The target is an ABM domain-containing protein from Devosia, or possibly one domain of it.

Target sequence: MILRQWSARIRTADEARYVAYIEETGAAHYAATDGNLGFQILTSAEADGISTITTLSWWTDLAAVKRFAGEDYQRAQYYPEDDAFLVERTEFVQHHLVRASAMGGVR

The binder is a 67-residue miniprotein that starts as: QKGLSLEERALIGLIELLKEKKISIEEVSLNEVYNYLKKNKGFTTKELAEMFKNYKPIRKKVKEELQ

The target site takes in helical residues from Tyr21 to Ala32, Lys66 to Ala69, and Pro80 and Glu81, with loop residues Asp34, Gly70, Gln77 and Tyr79. All structures and binding effects here are predicted, not measured. Every edit is to the binder, and each variant is built on and compared with the working design, the best so far.

## Position 52

What does Phe52Arg do in helix 3? It is computed to be unfavorable. Neither the start nor this variant has a reliable placement on the target, so contacts cannot explain the cost of trading a ring for a charge.

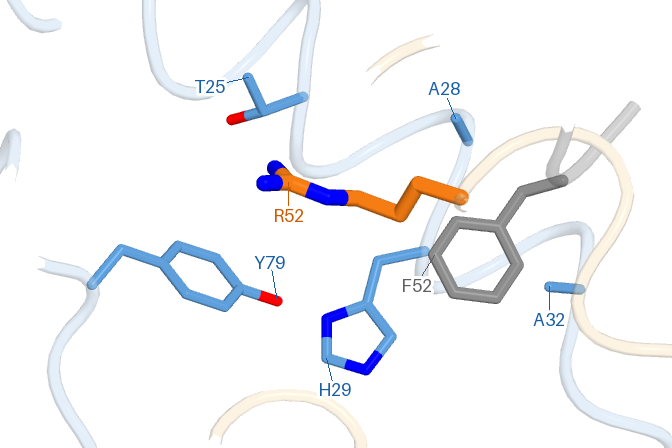
Phe52Arg is shown near target Ala28, His29 and Ala32, with the old side chain gray, the new one orange and target residues blue. Each close-up shows one of several predicted models, with close polar atoms joined by dashes; some don't hold up in repeat predictions, and the text doesn't count them.

## Positions 38, 45 and 52

How does Lys38Glu/Thr45Leu/Phe52Tyr fare? The calculation disfavors it. It reverses a charge in helix 2 and enlarges two side chains in helix 3, but the binding mode remains uncertain. The start stays the working design.

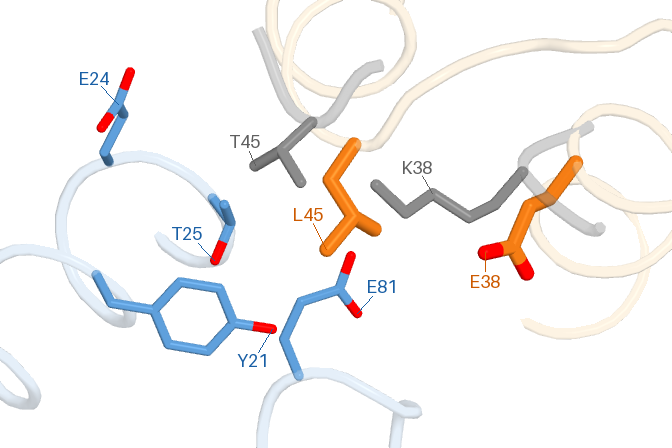
Thr45Leu and Lys38Glu are shown with target Tyr21, Glu24, Thr25 and Glu81.

## Positions 30 and 45

What about Leu30Gly/Thr45Arg? This variant is expected to be a far stronger binder, and it has a defined pose. In helix 2, Gly30 makes a backbone-to-backbone hydrogen bond with target Arg67. In helix 3, Arg45 lies against target Tyr21 and forms a salt bridge with target Glu24.

Dropping the leucine side chain may let the backbones meet, while arginine suits an acidic patch, though neither edit is tested alone. Both enter the working design.

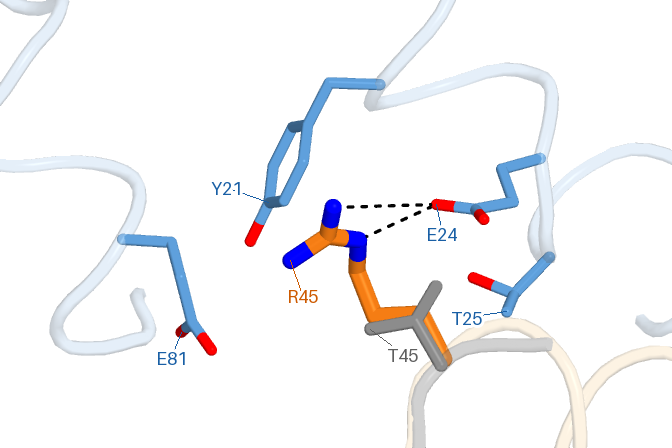
Thr45Arg is shown with target Tyr21, Glu24, Thr25 and Glu81.

## Positions 26 and 35

Does Glu26Asp/Asn35Lys make a difference? The calculation is essentially indifferent. Loop position 26 has no lasting target contact either way. Asn35, in helix 2, hydrogen-bonds to target Gln77 and Tyr79, whereas lysine only grazes them, so those bonds appear dispensable. The edits are not kept.

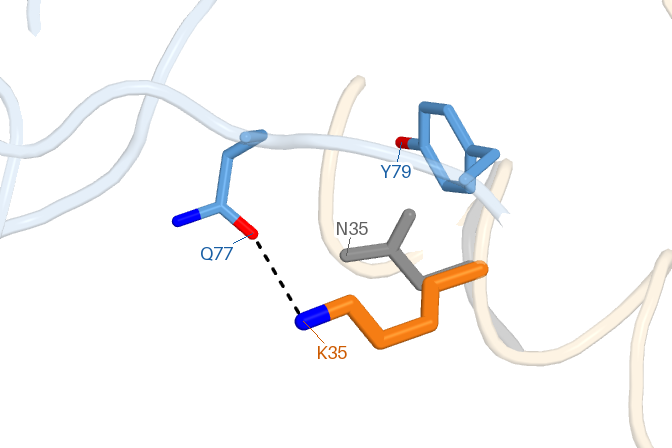
Asn35Lys is shown with target Gln77 and Tyr79.

## Positions 29, 38 and 52

What follows from Ser29Gly/Lys38Glu/Phe52Val? It is computed to be strongly unfavorable, and the pose becomes unreliable. In the working design, loop residue Ser29 skims target Lys66 to Gly70, Lys38 pairs with target Glu81, and Phe52 rests on target Ala28, His29 and Ala32. A looser loop, charge repulsion and lost packing could each contribute.

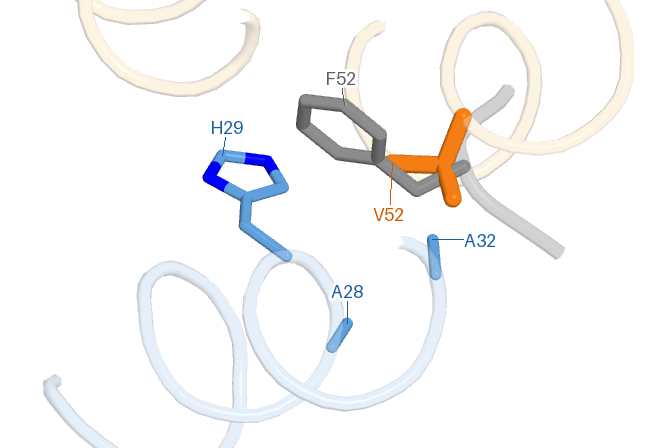
Phe52Val is shown with target Ala28, His29 and Ala32.

## Positions 35 and 60

And Asn35Lys/Lys60Glu? It is computed to be roughly neutral and is set aside. Lys35 gives up the asparagine's hydrogen bonds but still leans on target Tyr79. Position 60, in helix 3, makes no persistent target contact with either charge.

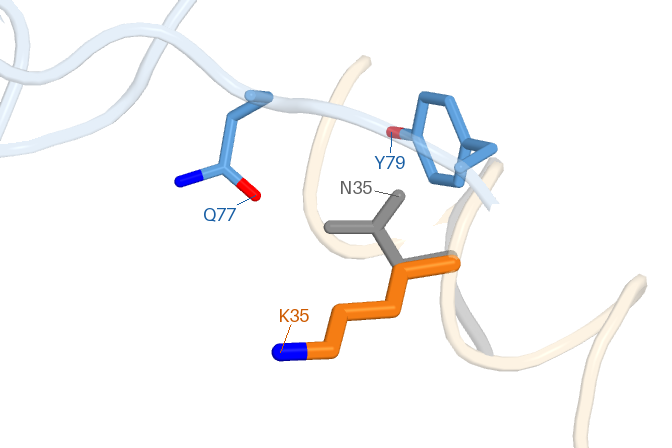
Asn35Lys is shown beside target Gln77 and Tyr79.

## Positions 31 and 35

How does helix 2 take Asn31Phe/Asn35Phe? The calculation strongly disfavors the pair. Phe31 keeps the backbone hydrogen bond to target Phe68 and the contact with target Ala69, and spreads onto target His29, Gln77 and Tyr79. Phe35 exchanges hydrogen bonds for packing on target Tyr78 and Pro80.

Binder Arg59 even gains a salt bridge to target Asp34, so the contacts do not readily explain the result. A broader interface need not be a better one.

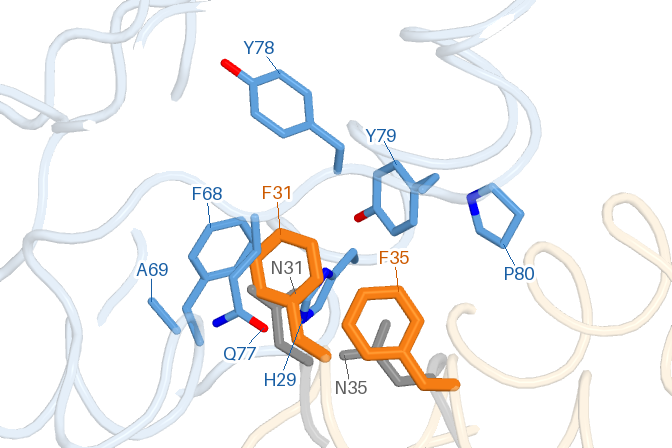
Asn31Phe and Asn35Phe are shown with target His29, Phe68, Ala69 and Gln77 to Pro80.

## Positions 48, 49 and 53

What does Leu48Asn/Ala49His/Lys53Asn do to helix 3? A much weaker binder is expected. Position 48 loses its light touch on target Thr25, and position 53 still just brushes target Ala28. Where Ala49 sat on target Thr25, histidine reaches target Glu24 and hydrogen-bonds to its backbone.

Farther off, Gly30's backbone bond slips from target Arg67 to Phe68, and Asn31 loses its hold on target Phe68 and Ala69. The bulkier histidine may be displacing the binder.

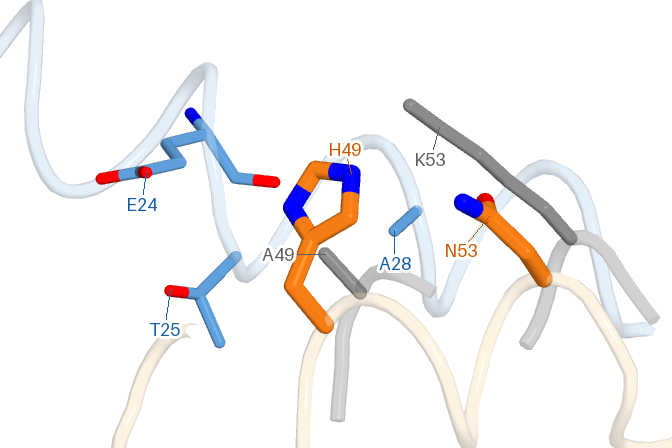
Ala49His and Lys53Asn are shown with target Glu24, Thr25 and Ala28.

## Leucine at 49

What about Ala49Leu alone? It is computed to be strongly unfavorable. Leucine covers target Glu24 as well as Thr25, but Gly30 and Asn31 lose their backbone bonds to target Arg67 and Phe68. This single edit suggests that bulk here pushes a distant part of the interface out of register.

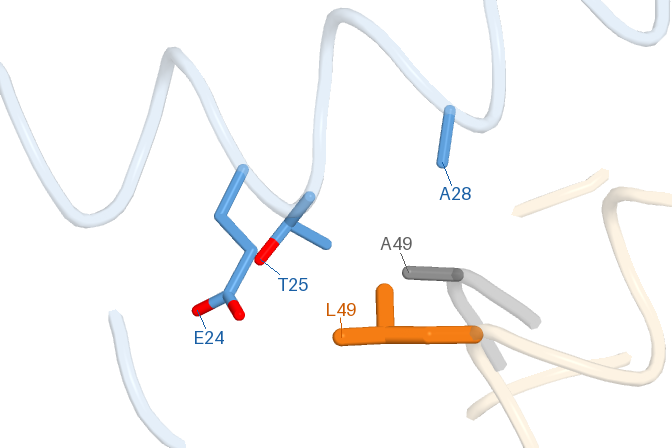
Ala49Leu is shown with target Glu24, Thr25 and Ala28.

## Serine at 49

How does Ala49Ser compare? It is expected to bind about as well as the working design, which keeps its alanine. Serine preserves the packing on target Thr25 and adds a hydrogen bond to the backbone of target Glu24. Size seems to matter more here than polarity.

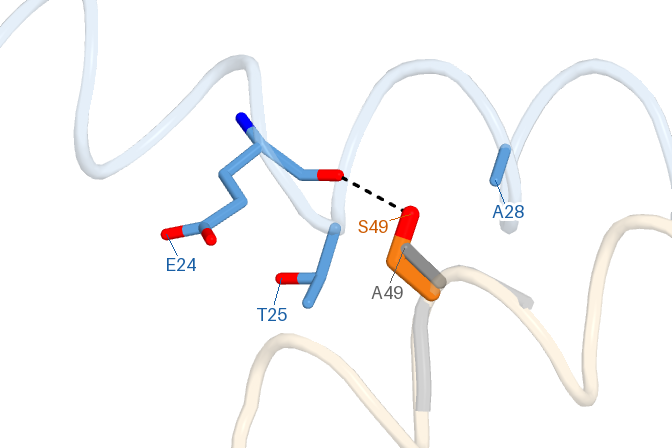
Ala49Ser is shown with target Glu24, Thr25 and Ala28.

## Glutamines at 29 and 31

What comes of Ser29Gln/Asn31Gln? The calculation strongly disfavors it and finds no dependable pose. Both side chains grow where the binder's backbone meets target Arg67 and Phe68. Crowding is plausible, but it cannot be assigned to either edit.

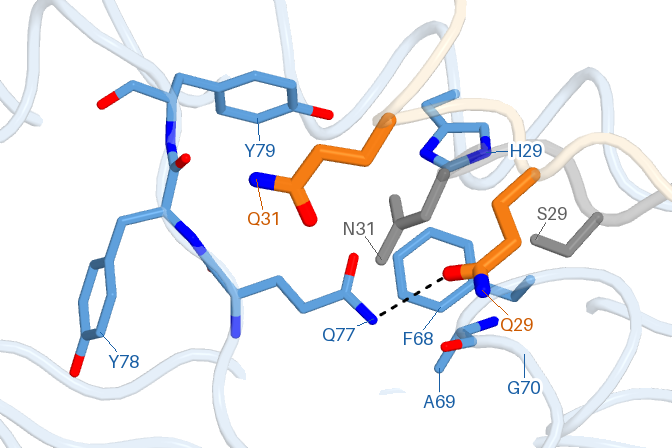
Asn31Gln and Ser29Gln are shown with target His29, Phe68 to Gly70 and Gln77 to Tyr79.

## Glutamate at 29, tyrosine at 31

And Ser29Glu/Asn31Tyr? It is expected to be a far weaker binder, again with no clear placement. A charge and a large ring may fit poorly against target Phe68 and Ala69. Since glycine at 29 also appears in a variant that loses its pose, bulk may not be the whole explanation.

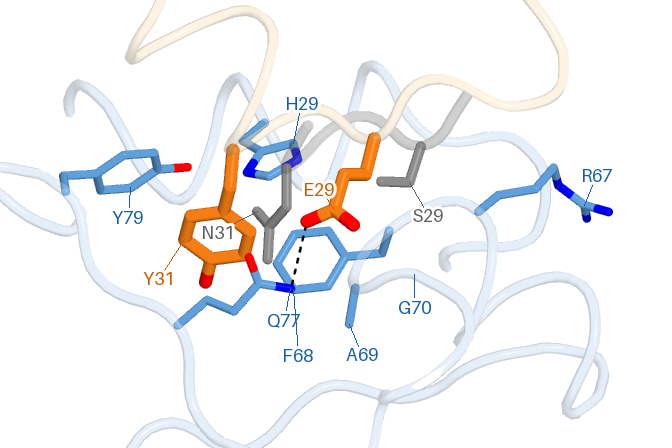
Asn31Tyr and Ser29Glu are shown with target His29, Arg67 to Gly70, Gln77 and Tyr79.

## Positions 34, 52 and 55

What is the effect of Tyr34His/Phe52Leu/Tyr55Phe? It is computed to be strongly unfavorable. In helix 2, Tyr34 lay against target Thr25 and Tyr79; histidine trades the former for target His29 and hydrogen-bonds to the latter. In helix 3, Leu52 keeps the phenylalanine's partners, but Phe55 loses the tyrosine's contact with target Ala32.

The binder shifts, and the backbone pairing of Gly30 and Asn31 with target Arg67 and Phe68 breaks. That may account for the decline, whichever edit causes it.

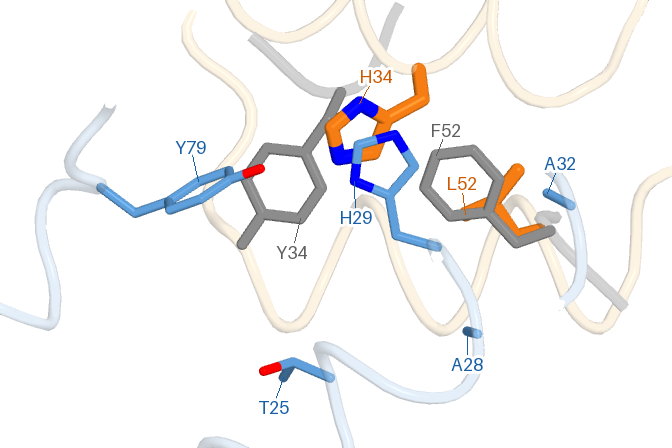
Phe52Leu and Tyr34His are shown with target Thr25, Ala28, His29, Ala32 and Tyr79.

## Positions 19, 35 and 38

How does Lys19Arg/Asn35Asp/Lys38Tyr fare? The calculation favors it. Position 19, in helix 1, stays out of steady contact. Asp35 retains hydrogen bonds to target Gln77 and Tyr79 and adds a backbone-mediated one to Tyr79. Tyr38 replaces the salt bridge to target Glu81 with a hydrogen bond and packs along target Tyr79, Pro80 and Glu81.

Arg45 gives up its salt bridge to target Glu24, now lying against target Tyr79 and Glu81 and pairing with target Asp82. Tyrosine's mix of ring and hydroxyl may suit this patch, but the credit is shared. All three edits are carried forward.

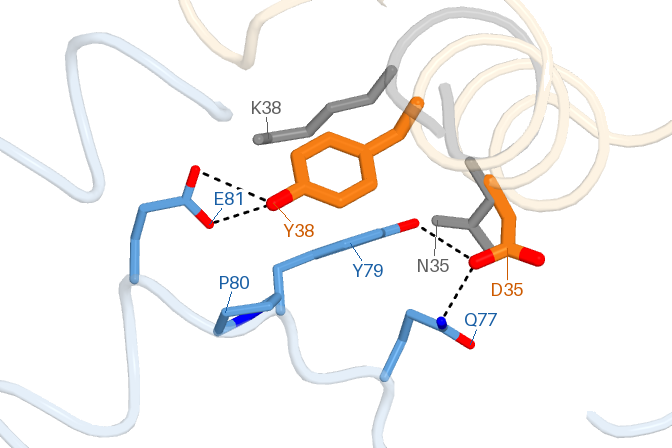
Asn35Asp and Lys38Tyr are shown with target Gln77, Tyr79, Pro80 and Glu81.

## Positions 29 and 38

What does Ser29Gln/Tyr38Trp bring? A far weaker binder is expected, with no trustworthy pose. Tryptophan is larger and lacks the hydroxyl that can bond to target Glu81. However, Ser29Gln has already accompanied a lost pose, so the ring may not be responsible.

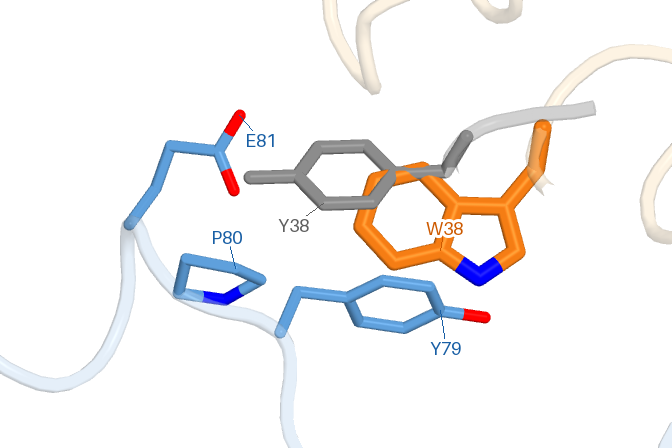
Tyr38Trp is shown with target Tyr79, Pro80 and Glu81.

## Positions 30, 38 and 45

What happens with Gly30Pro/Tyr38Lys/Arg45Asn? It is strongly disfavored by the calculation, and the binding mode becomes uncertain. Proline constrains the backbone that bonds to target Arg67 and has no amide hydrogen to donate. Lysine removes the ring from target Pro80, and asparagine lacks the reach and charge for a salt bridge with target Asp82. Any of these could matter.

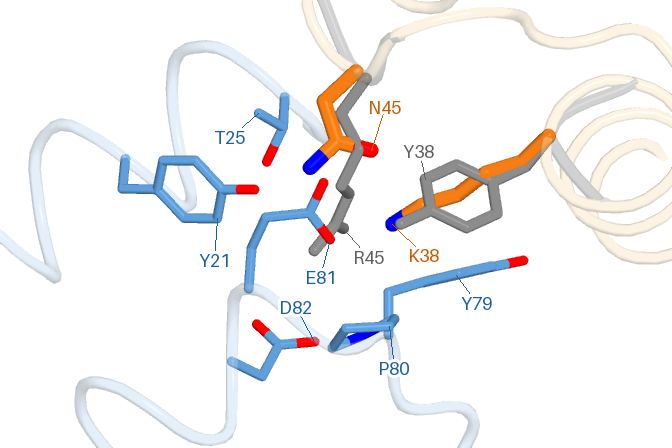
Arg45Asn and Tyr38Lys, laid onto the working design's pose, are shown with target Tyr21, Thr25 and Tyr79 to Asp82.

## Position 34

What does Tyr34Ser do? It is computed to be favorable and joins the working design. The tyrosine was hydrogen-bonded to the backbone of target Thr25 and packed against target Tyr79; serine instead hydrogen-bonds to that Tyr79.

Asn31 gains packing and a backbone-mediated bond with target Gln77, and Arg45 bonds to target Tyr21. Asp35 keeps only its backbone-mediated bond, and Arg45 loses its salt bridge to target Asp82. The smaller side chain may let helix 2 settle more snugly.

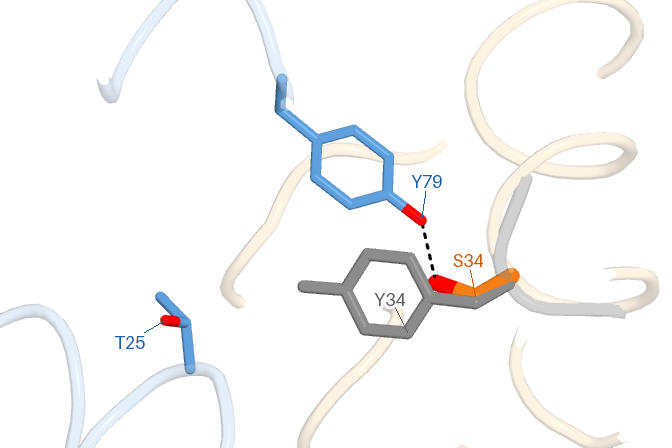
Tyr34Ser is shown with target Thr25 and Tyr79.

## The resulting design

The best design overall carries Lys19Arg/Leu30Gly/Tyr34Ser/Asn35Asp/Lys38Tyr/Thr45Arg. It has a confidently modelled interface and is expected to be a far stronger binder than the start.

Final sequence: QKGLSLEERALIGLIELLREKKISIEEVSGNEVSDYLYKNKGFTRKELAEMFKNYKPIRKKVKEELQ

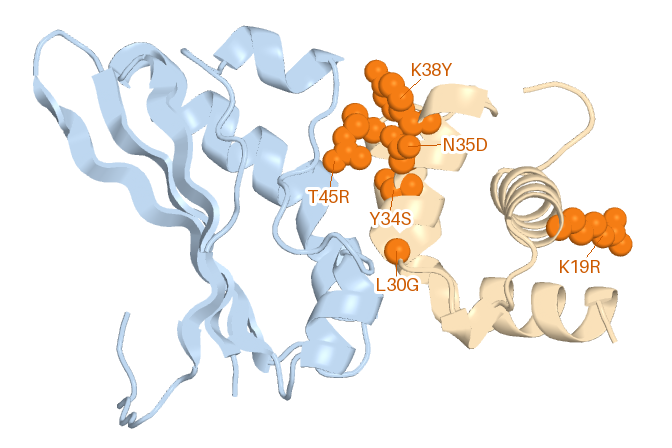
The final complex is shown with the target pale blue, the binder pale orange and side chains that differ from the start as orange spheres.

## What this target wants

In helix 2, the predictions favor Gly30 and Asn31 pairing backbone to backbone with target Arg67 and Phe68, with Ser29 retained beside them. Around target Tyr79 they favor a small polar serine at 34, aspartate at 35, where there is some latitude, and tyrosine at 38, reaching target Pro80 and Glu81.

In helix 3, they favor the long arginine at 45, between target Tyr21 and Glu81, and a small alanine or serine at 49, against target Thr25. Phe52 covers target Ala28, His29 and Ala32, Tyr55 also rests on that alanine, and Lys56 forms a salt bridge with target Asp34.

The predictions disfavor bulk at 49 most clearly. Variants that replace Ser29, enlarge Asn31 or put proline at 30 also fare poorly, though each carries other edits. Extra contacts are not favored when they come at the cost of the backbone pairing.